# Side-chain substitutions in a minibinder against a Rhabditida globin

## The starting interface

The starting design was a 75-residue minibinder modelled against a globin domain-containing protein from Rhabditida.

Target sequence: MASRVEISHLCKQSLESAKVGTGPTELQNGTDFYKYMFGNYPDLRVYFKGAQTFTPEDVQKSDRFQKQGQRILLACHILANTFSDEMTFKAYARETVNRHRQFKMDPALWHAFFTVFAFFTVFVGYLSTKTQLDDTMKKAWADLGKEFGDECLDHLKNLGLPH

Starting binder: MTLEEMAKEIEKALKRGLKELGKSNDAVEEFFIIDRLLKILNAAPESLREPIREVLTELFRRKIEQFPTFAAPFQ

Folding the sequences together gives this model.
Amino acid sequence: MASRVEISHLCKQSLESAKVGTGPTELQNGTDFYKYMFGNYPDLRVYFKGAQTFTPEDVQKSDRFQKQGQRILLACHILANTFSDEMTFKAYARETVNRHRQFKMDPALWHAFFTVFAFFTVFVGYLSTKTQLDDTMKKAWADLGKEFGDECLDHLKNLGLPH
Amino acid sequence: MTLEEMAKEIEKALKRGLKELGKSNDAVEEFFIIDRLLKILNAAPESLREPIREVLTELFRRKIEQFPTFAAPFQ
């Protein structure tokens, strides 16, 4: 069983081909995530108000999904980098839950998106388009994703919210 | 380097990070500031980590408004 430090390292290593930034290549990495999602998991589009019939070509042209892709990659980079310190990783998970309360989103739906509906499965599939991922790296993301989802669920329970 | 010297350097880095983050409007710049603090956290002995965790948690709180988005389906 991989340690927290080893899981953090594996996840960070997998992200070397999906760097975040403001340059054309880095912005394309974020856009590519949503192109991958909409192309390979089109049923997920129902969750994206105003984009429920977008093709990957529509995503490529979209300022919205360029910005969203940048933000998703930033979040994944933070998850990978914090995982080595359990308290910091879990603090990020709890603050992510707190943030989504502010947007009047149903908290149970975003938990389902990240743990049951397999956000991290989609993300691993996306990373596989950028680099070769072995089973060890895939398992590291799965283990990280389970812990993130479990902490988010626990925080929702502690707040007395739907889970 | 002594624990006291490390604690002093960590305090300087935390103060700098908070100041820089307070001036920033760019999510990528904000990530690199957070990333620098995470490197300091991971290198610090356990006895010195809690103040770093407290600052990182506050930055997540302040700046997570700019990361809306594991649940972007409901924008």
């Amino acid at each position: 069983m991989a340690s927290r430090v080893e899981i953090s390292h594996l996840c960070k290593q997998s992200l070397e081909s999906a760097k975040v930034g403001t340059g054309p290549t880095e912005l394309q990495n974020g856009t590519d995530f949503y192109k991958y999602m909409f192309g390979n998991y089109p049923d997920l589009r129902v969750y994206f108000k105003g984009a429920q019939t977008f093709t990957p070509e529509d995503v490529q042209k979209s300022d919205r999904f360029q910005k969203q892709g940048q933000r998703i990659l930033l979040a994944c980079h933070i998850l990978a980098n914090t995982f080595s310190d359990e308290m910091t990783f879990k603090a990020y998970a709890r603050e992510t839950v707190n943030r989504h309360r502010q947007f009047k989103m149903d908290p149970a739906l975003w938990h389902a998106f990240f743990t049951v509906f397999a956000f991290f499965t989609v993300f691993v599939g996306y990373l596989s388009t950028k680099t070769q991922l072995d089973d060890t790296m895939k398992k590291a993301w799965a283990d990280l994703g389970k812990e993130f989802g479990d902490e988010c669920l626990d925080h929702l329970k502690n707040l007395g919210l739907p889970h | 380097m002594t624990l006291e010297e490390m604690a002093k350097e960590i305090e300087k880095a935390l103060k700098r990070g908070l100041k820089e983050l307070g001036k920033s409007n760019d999510a990528v710049e904000e990530f690199f500031i957070i990333d620098r603090l995470l490197k300091i956290l991971n290198a610090a002995p356990e006895s010195l980590r809690e103040p770093i965790r407290e600052v990182l948690t506050e930055l997540f709180r302040r700046k997570i408004e700019q990361f809306p988005t594991f649940a972007a389906p409901f924008q």

All structures and binding changes here came from a model's prediction of each variant's interface, and none was measured.

The binder sat on the target through two helices and a C-terminal loop. On helix 2, F31 lay against target V20, L74, H77 and I78. On helix 3, R49 and R53 formed salt bridges with target D85, while F60 and I64 covered the surface around target Y92. In the loop, F70 reached target F114, F119 and F148. Each variant was made from the template, meaning the best design up to that point.

## The helices along target N81 to T88

R53->L, on helix 3, greatly reduced predicted binding. The arginine had paired with target D85 and rested against M87, whereas the leucine variant could not be placed with confidence. Leucine is shorter and uncharged, so loss of the salt bridge was a plausible cause. The starting design remained the template.

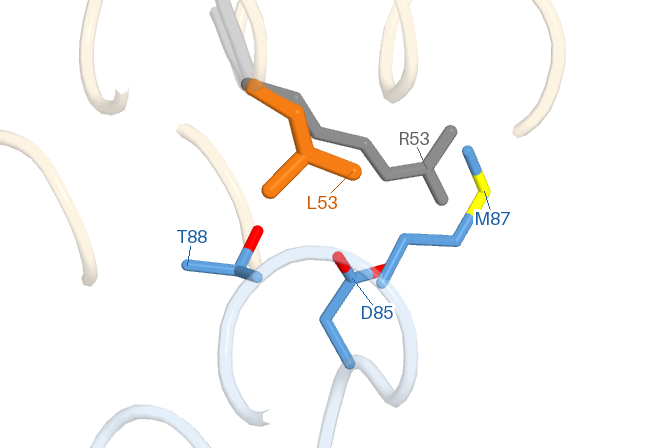
R53->L laid onto the template's pose, with the old side chain gray, the new one orange, and target D85, M87 and T88 blue. Dashes in these pictures mark polar contacts in a single prediction; the text counts only contacts that most of the models share.

L38->I, on helix 2, made the modelled interaction much stronger. Both side chains lay against target N81 and T82, but binder D35 gained a hydrogen bond to N81. In the loop, F67 met target Y92 and F74 left target Y47. Isoleucine branches closer to the backbone than leucine and may have seated the helix better, although its own contacts did not explain so large a gain. This variant became the template.

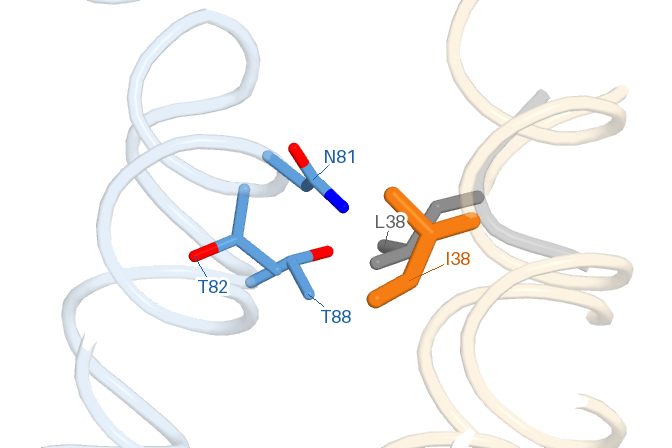
L38->I beside target N81, T82 and T88.

L56->F, on helix 3, made the modelled interaction much weaker. Leucine had rested on target T88, and with phenylalanine no reliable pose emerged. The larger, rigid ring probably did not fit where the two helices approached each other. L56 was retained.

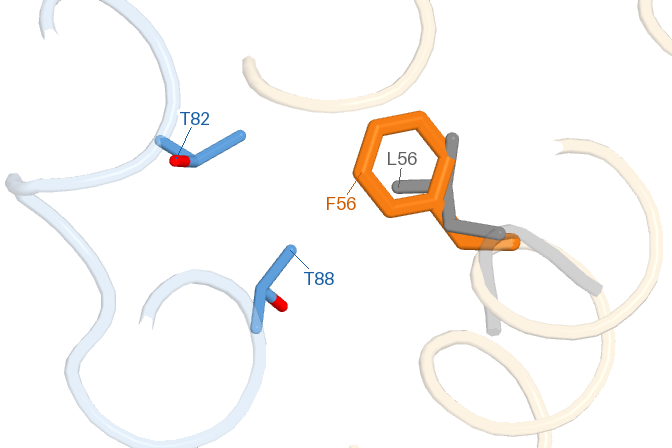
L56->F beside target T82 and T88.

## The end of helix 3 and the loop

P68->D and T69->P, made together in the loop, improved predicted binding. In the template, P68 had only grazed target H100; the aspartate lay against it and formed a hydrogen bond. At position 69, threonine's contact with target I72 gave way to proline's contacts with A75 and F119. Binder F67 also settled onto target L74 and I78, while binder A71 left H100. Moving the rigid proline along by one residue may have shaped the loop more favorably, but this variant alone could not separate the two substitutions. Both entered the template.

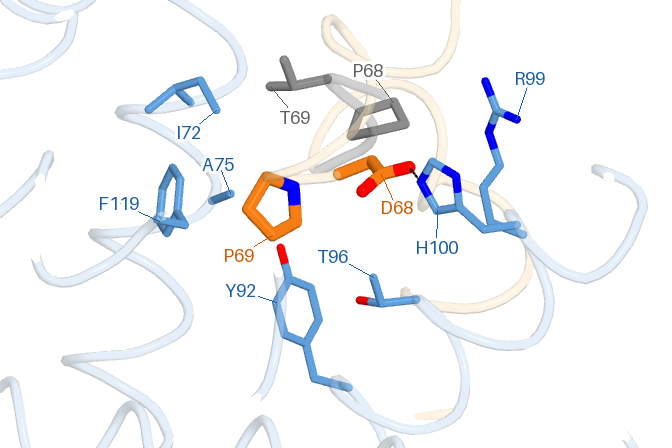
P68->D and T69->P near target I72, A75, R99, H100 and F119, with the old binder laid onto the new pose.

Q66->F, at the end of helix 3, left predicted binding essentially unchanged. Glutamine had brushed target R71 and L74, whereas phenylalanine lay on R99 and H100 in a shifted pose. Binder E65 and F67 gained contacts, but I64 lost its packing against target Y92, E95 and T96. The gains and losses may have cancelled, and Q66 stayed.

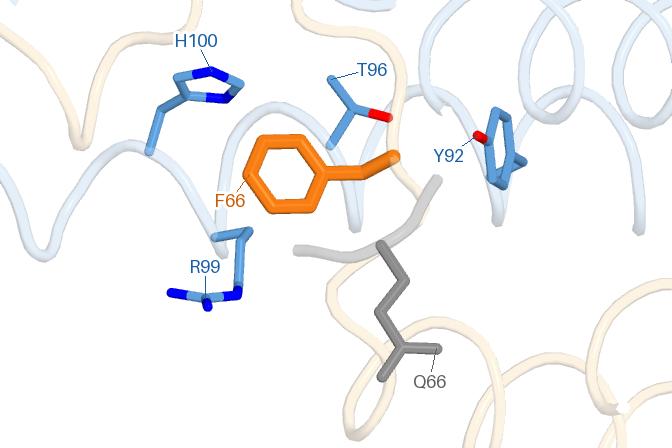
Q66->F near target Y92, T96, R99 and H100, with the old binder laid onto the new pose.

Combining F32->L on helix 2 with Q75->D at the C-terminus weakened the modelled interaction. F32 had lightly touched target V20, and Q75 had skimmed target K49, R64, Q68 and R99. Neither replacement held a consistent contact. The pose moved, and binder I64 again came away from target Y92, E95 and T96, perhaps with less compensation this time. Neither substitution could be blamed separately, and both were dropped.

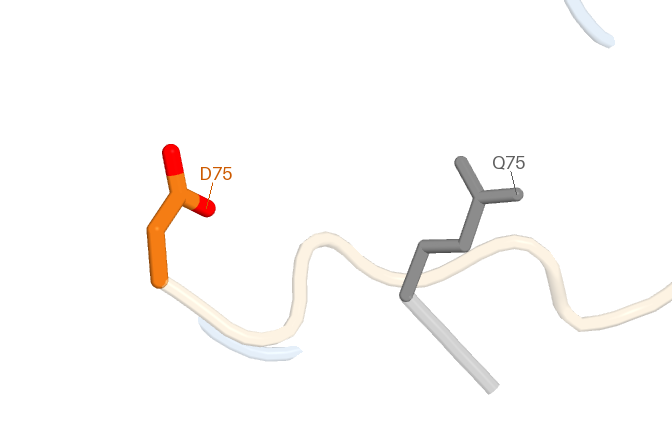
Q75->D, with the old binder laid onto the new pose and no target residue close enough to draw.

With K63->H, on helix 3, predicted binding improved. Lysine had made no lasting contact, while histidine just reached target L74 and I78. Binder F67 moved from those residues to target R71, which P69 also contacted. Along the helix, T57 gained target E95 and I64 lost target T96. A mostly neutral ring probably suited this hydrophobic patch better than a charged amine did. H63 was carried forward.

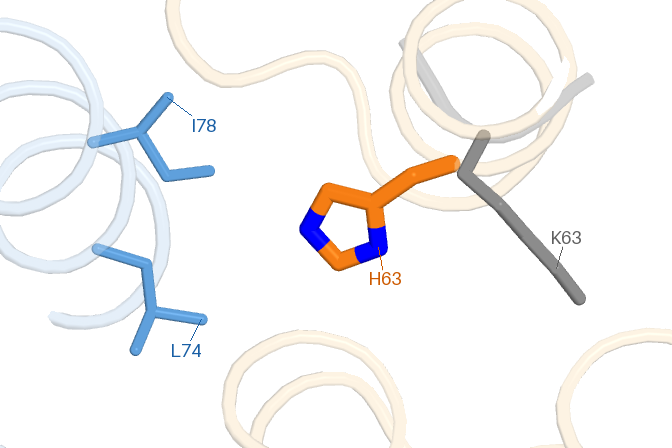
K63->H beside target L74 and I78.

Q75->M, at the C-terminus, made no appreciable difference to predicted binding. Methionine lay against target R64, which glutamine had only brushed. A nonpolar side chain can rest along the carbon chain of an arginine, but such a contact may be worth little at a free chain end. The template kept Q75.

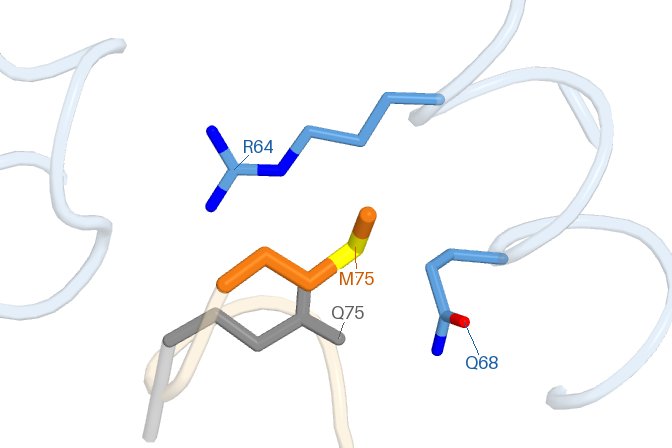
Q75->M beside target R64 and Q68.

After H63->W, on helix 3, the modelled interaction was about as strong as before. Tryptophan covered target L74 and I78 more fully, and binder V28 and Q75 picked up contacts too. Since both rings performed alike, the earlier gain at this position may have owed more to replacing lysine than to the area covered. H63 stayed in the template.

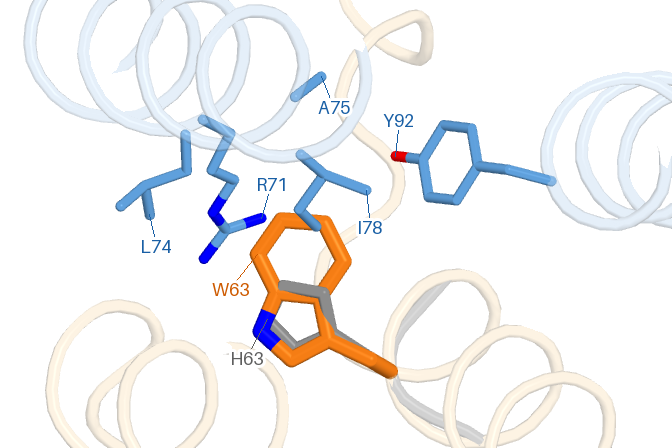
H63->W among target R71, L74, A75, I78 and Y92.

## The loop and the target's aromatic and basic residues

P73->F, late in the loop, left predicted binding about the same. Proline had contacted target Y47, F48 and F113, and phenylalanine kept F48 and F113 but lost Y47. Proline's compact ring apparently served this aromatic surface as well as a larger one, and it was retained.

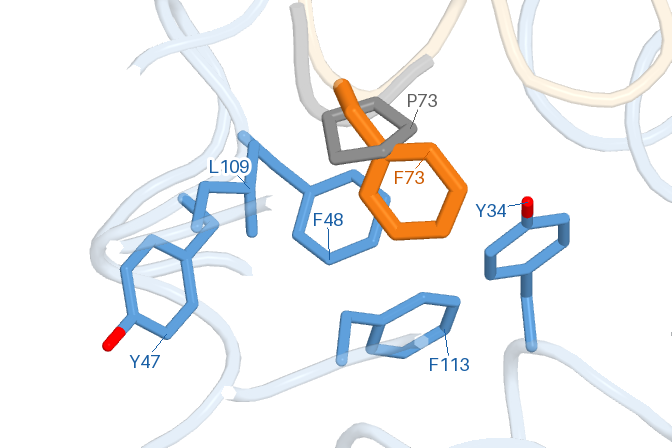
P73->F among target Y34, Y47, F48, L109 and F113.

F70->L, in the middle of the loop, had little effect on the strength of the modelled interaction. Phenylalanine had sat among target I72, T96, F114, F119 and F148, while leucine contacted H100 and F113 instead. Binder P69 took up the contact with target I72. The loop seemed able to repack around a smaller hydrophobic residue. The template kept F70.

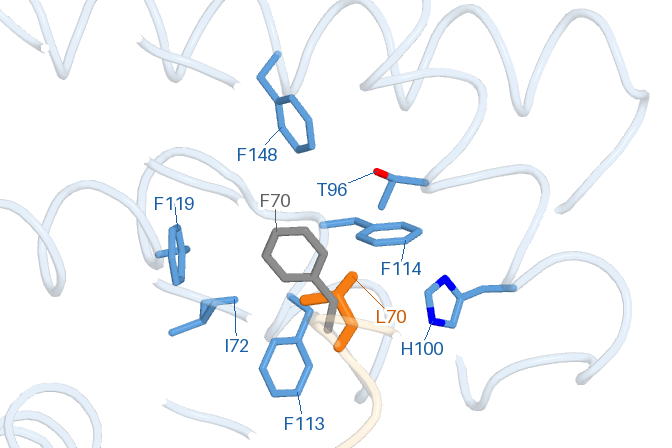
F70->L among target I72, T96, H100, F113, F114, F119 and F148.

With A72->F, also in the loop, predicted binding was effectively unchanged. Alanine had touched target F48 and Q68, and its backbone had formed a hydrogen bond to target R64. Phenylalanine kept only the F48 contact. The contacts did not explain why those losses were tolerated. A72 remained.

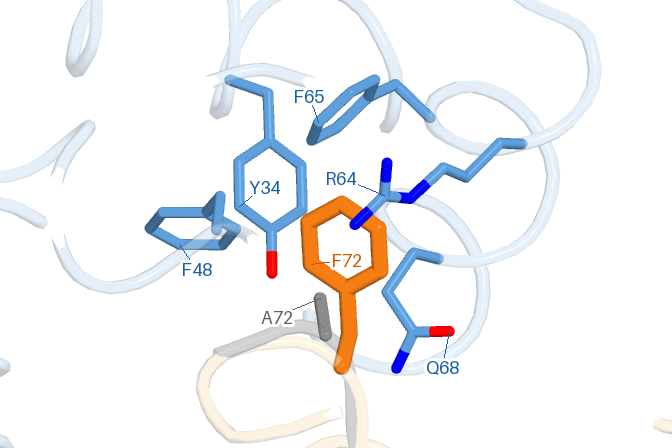
A72->F near target Y34, F48, R64, F65 and Q68.

D68->P, which restored the starting residue beside P69, left the modelled interaction about level. Aspartate had formed a salt bridge with target R99, a hydrogen bond to H100 and a backbone hydrogen bond to target Q68. Proline instead lay against target R99, H100 and F103, and binder P69 and F70 also met H100. Packing apparently could stand in for the polar bonds. This suggested that P69 mattered more in the earlier paired substitution, although the template had since gained H63. D68 was kept.

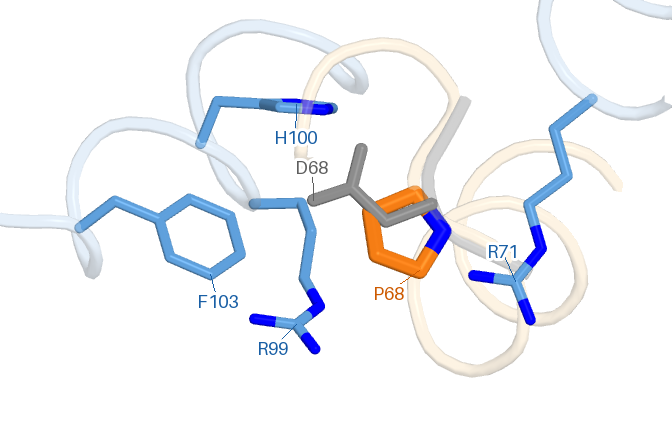
D68->P near target R71, R99, H100 and F103.

Q75->W, at the C-terminus, neither improved nor reduced predicted binding appreciably. Like methionine, tryptophan turned a glancing contact with target R64 into closer packing. The two results suggested that covering this arginine from the chain end added little. The template was unchanged.

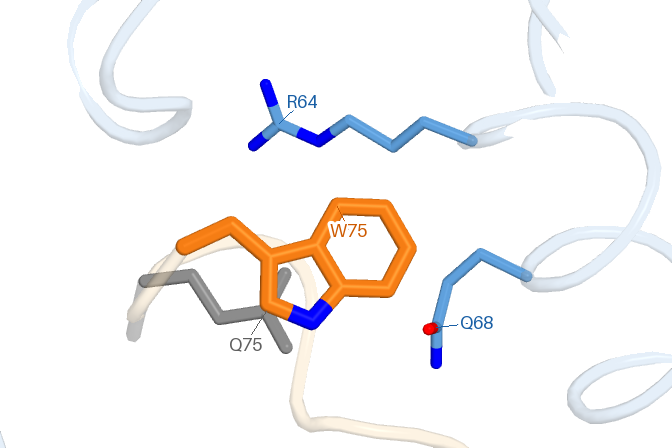
Q75->W beside target R64 and Q68.

## Helix 2 and the middle of the loop

F31->Y on helix 2, together with F70->E in the loop, reduced predicted binding. Tyrosine kept the contacts with target V20, L74, H77 and I78 and added a hydrogen bond to N81. Glutamate lay outside the hydrophobic pocket that F70 had occupied, resting against target K49 and making backbone hydrogen bonds to K49 and R64. The pose shifted, and binder D68 lost its bonds to target R99 and H100. The cost of burying a charge among phenylalanines was a likely cause, though F70->E was not tested alone. Neither substitution was kept.

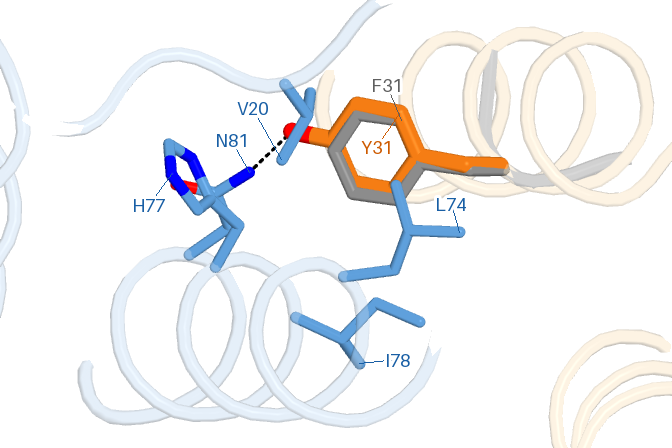
F31->Y among target V20, L74, H77, I78 and N81.

L41->Y on helix 2, paired with F70->E, greatly weakened the modelled interaction. Tyrosine preserved leucine's contacts with target D85 and T88 and added a hydrogen bond to D85. Glutamate again lay by target K49 and R64 in a shifted pose. Binder E30 gained a salt bridge with target R71, but N42 lost its hydrogen bonds to target N81 and S84. The shared glutamate again pointed to the vacated pocket, and the larger loss hinted that tyrosine was harder to accommodate at position 41 than at 31. The pair was discarded.

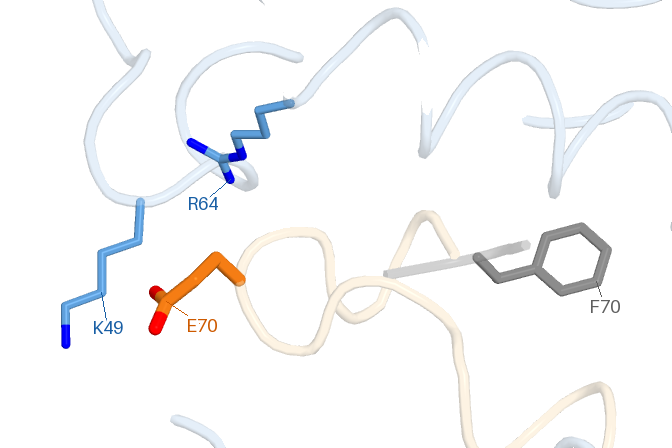
F70->E beside target K49 and R64, with the old binder laid onto the new pose.

## The whole interface

The best design was the template established by K63->H, carrying L38->I, K63->H, P68->D and T69->P. Its predicted binding was greatly improved over the start, and its interface was modelled with confidence.

Final binder: MTLEEMAKEIEKALKRGLKELGKSNDAVEEFFIIDRLIKILNAAPESLREPIREVLTELFRRHIEQFDPFAAPFQ

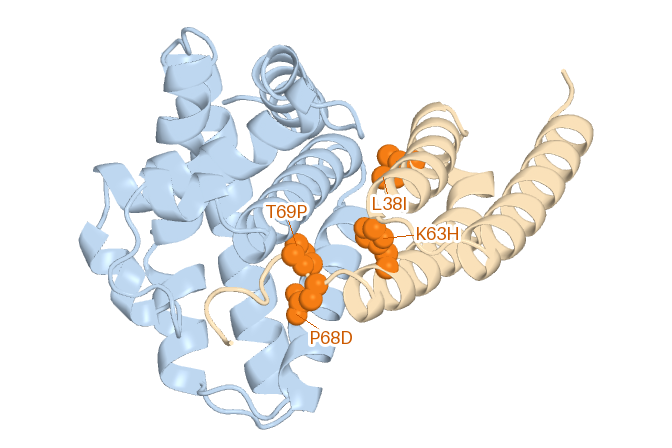
The final complex, with the target pale blue, the binder pale orange, and the side chains that differ from the start as orange spheres.

Along the helices, the predictions favored closely fitting aliphatic side chains: isoleucine at binder position 38 against target N81 and T82, and leucine at 56 against target T88. They also favored arginine at 53 opposite target D85, and a ring rather than lysine at 63 beside target L74 and I78. Binder F31, F60 and I64 supplied broad hydrophobic contact in the model, although none was varied on its own.

In the loop, the predictions favored proline at 69 with either aspartate or proline at 68, and a hydrophobic residue, phenylalanine or leucine, at 70. Extra bulk at 66, 72, 73 or 75 brought no predicted benefit. The predictions argued against removing the positive charge at 53, putting a phenyl ring at 56 and combining F32->L with Q75->D. On the evidence of paired substitutions, they also argued against a negative charge at 70, facing the target's phenylalanine pocket.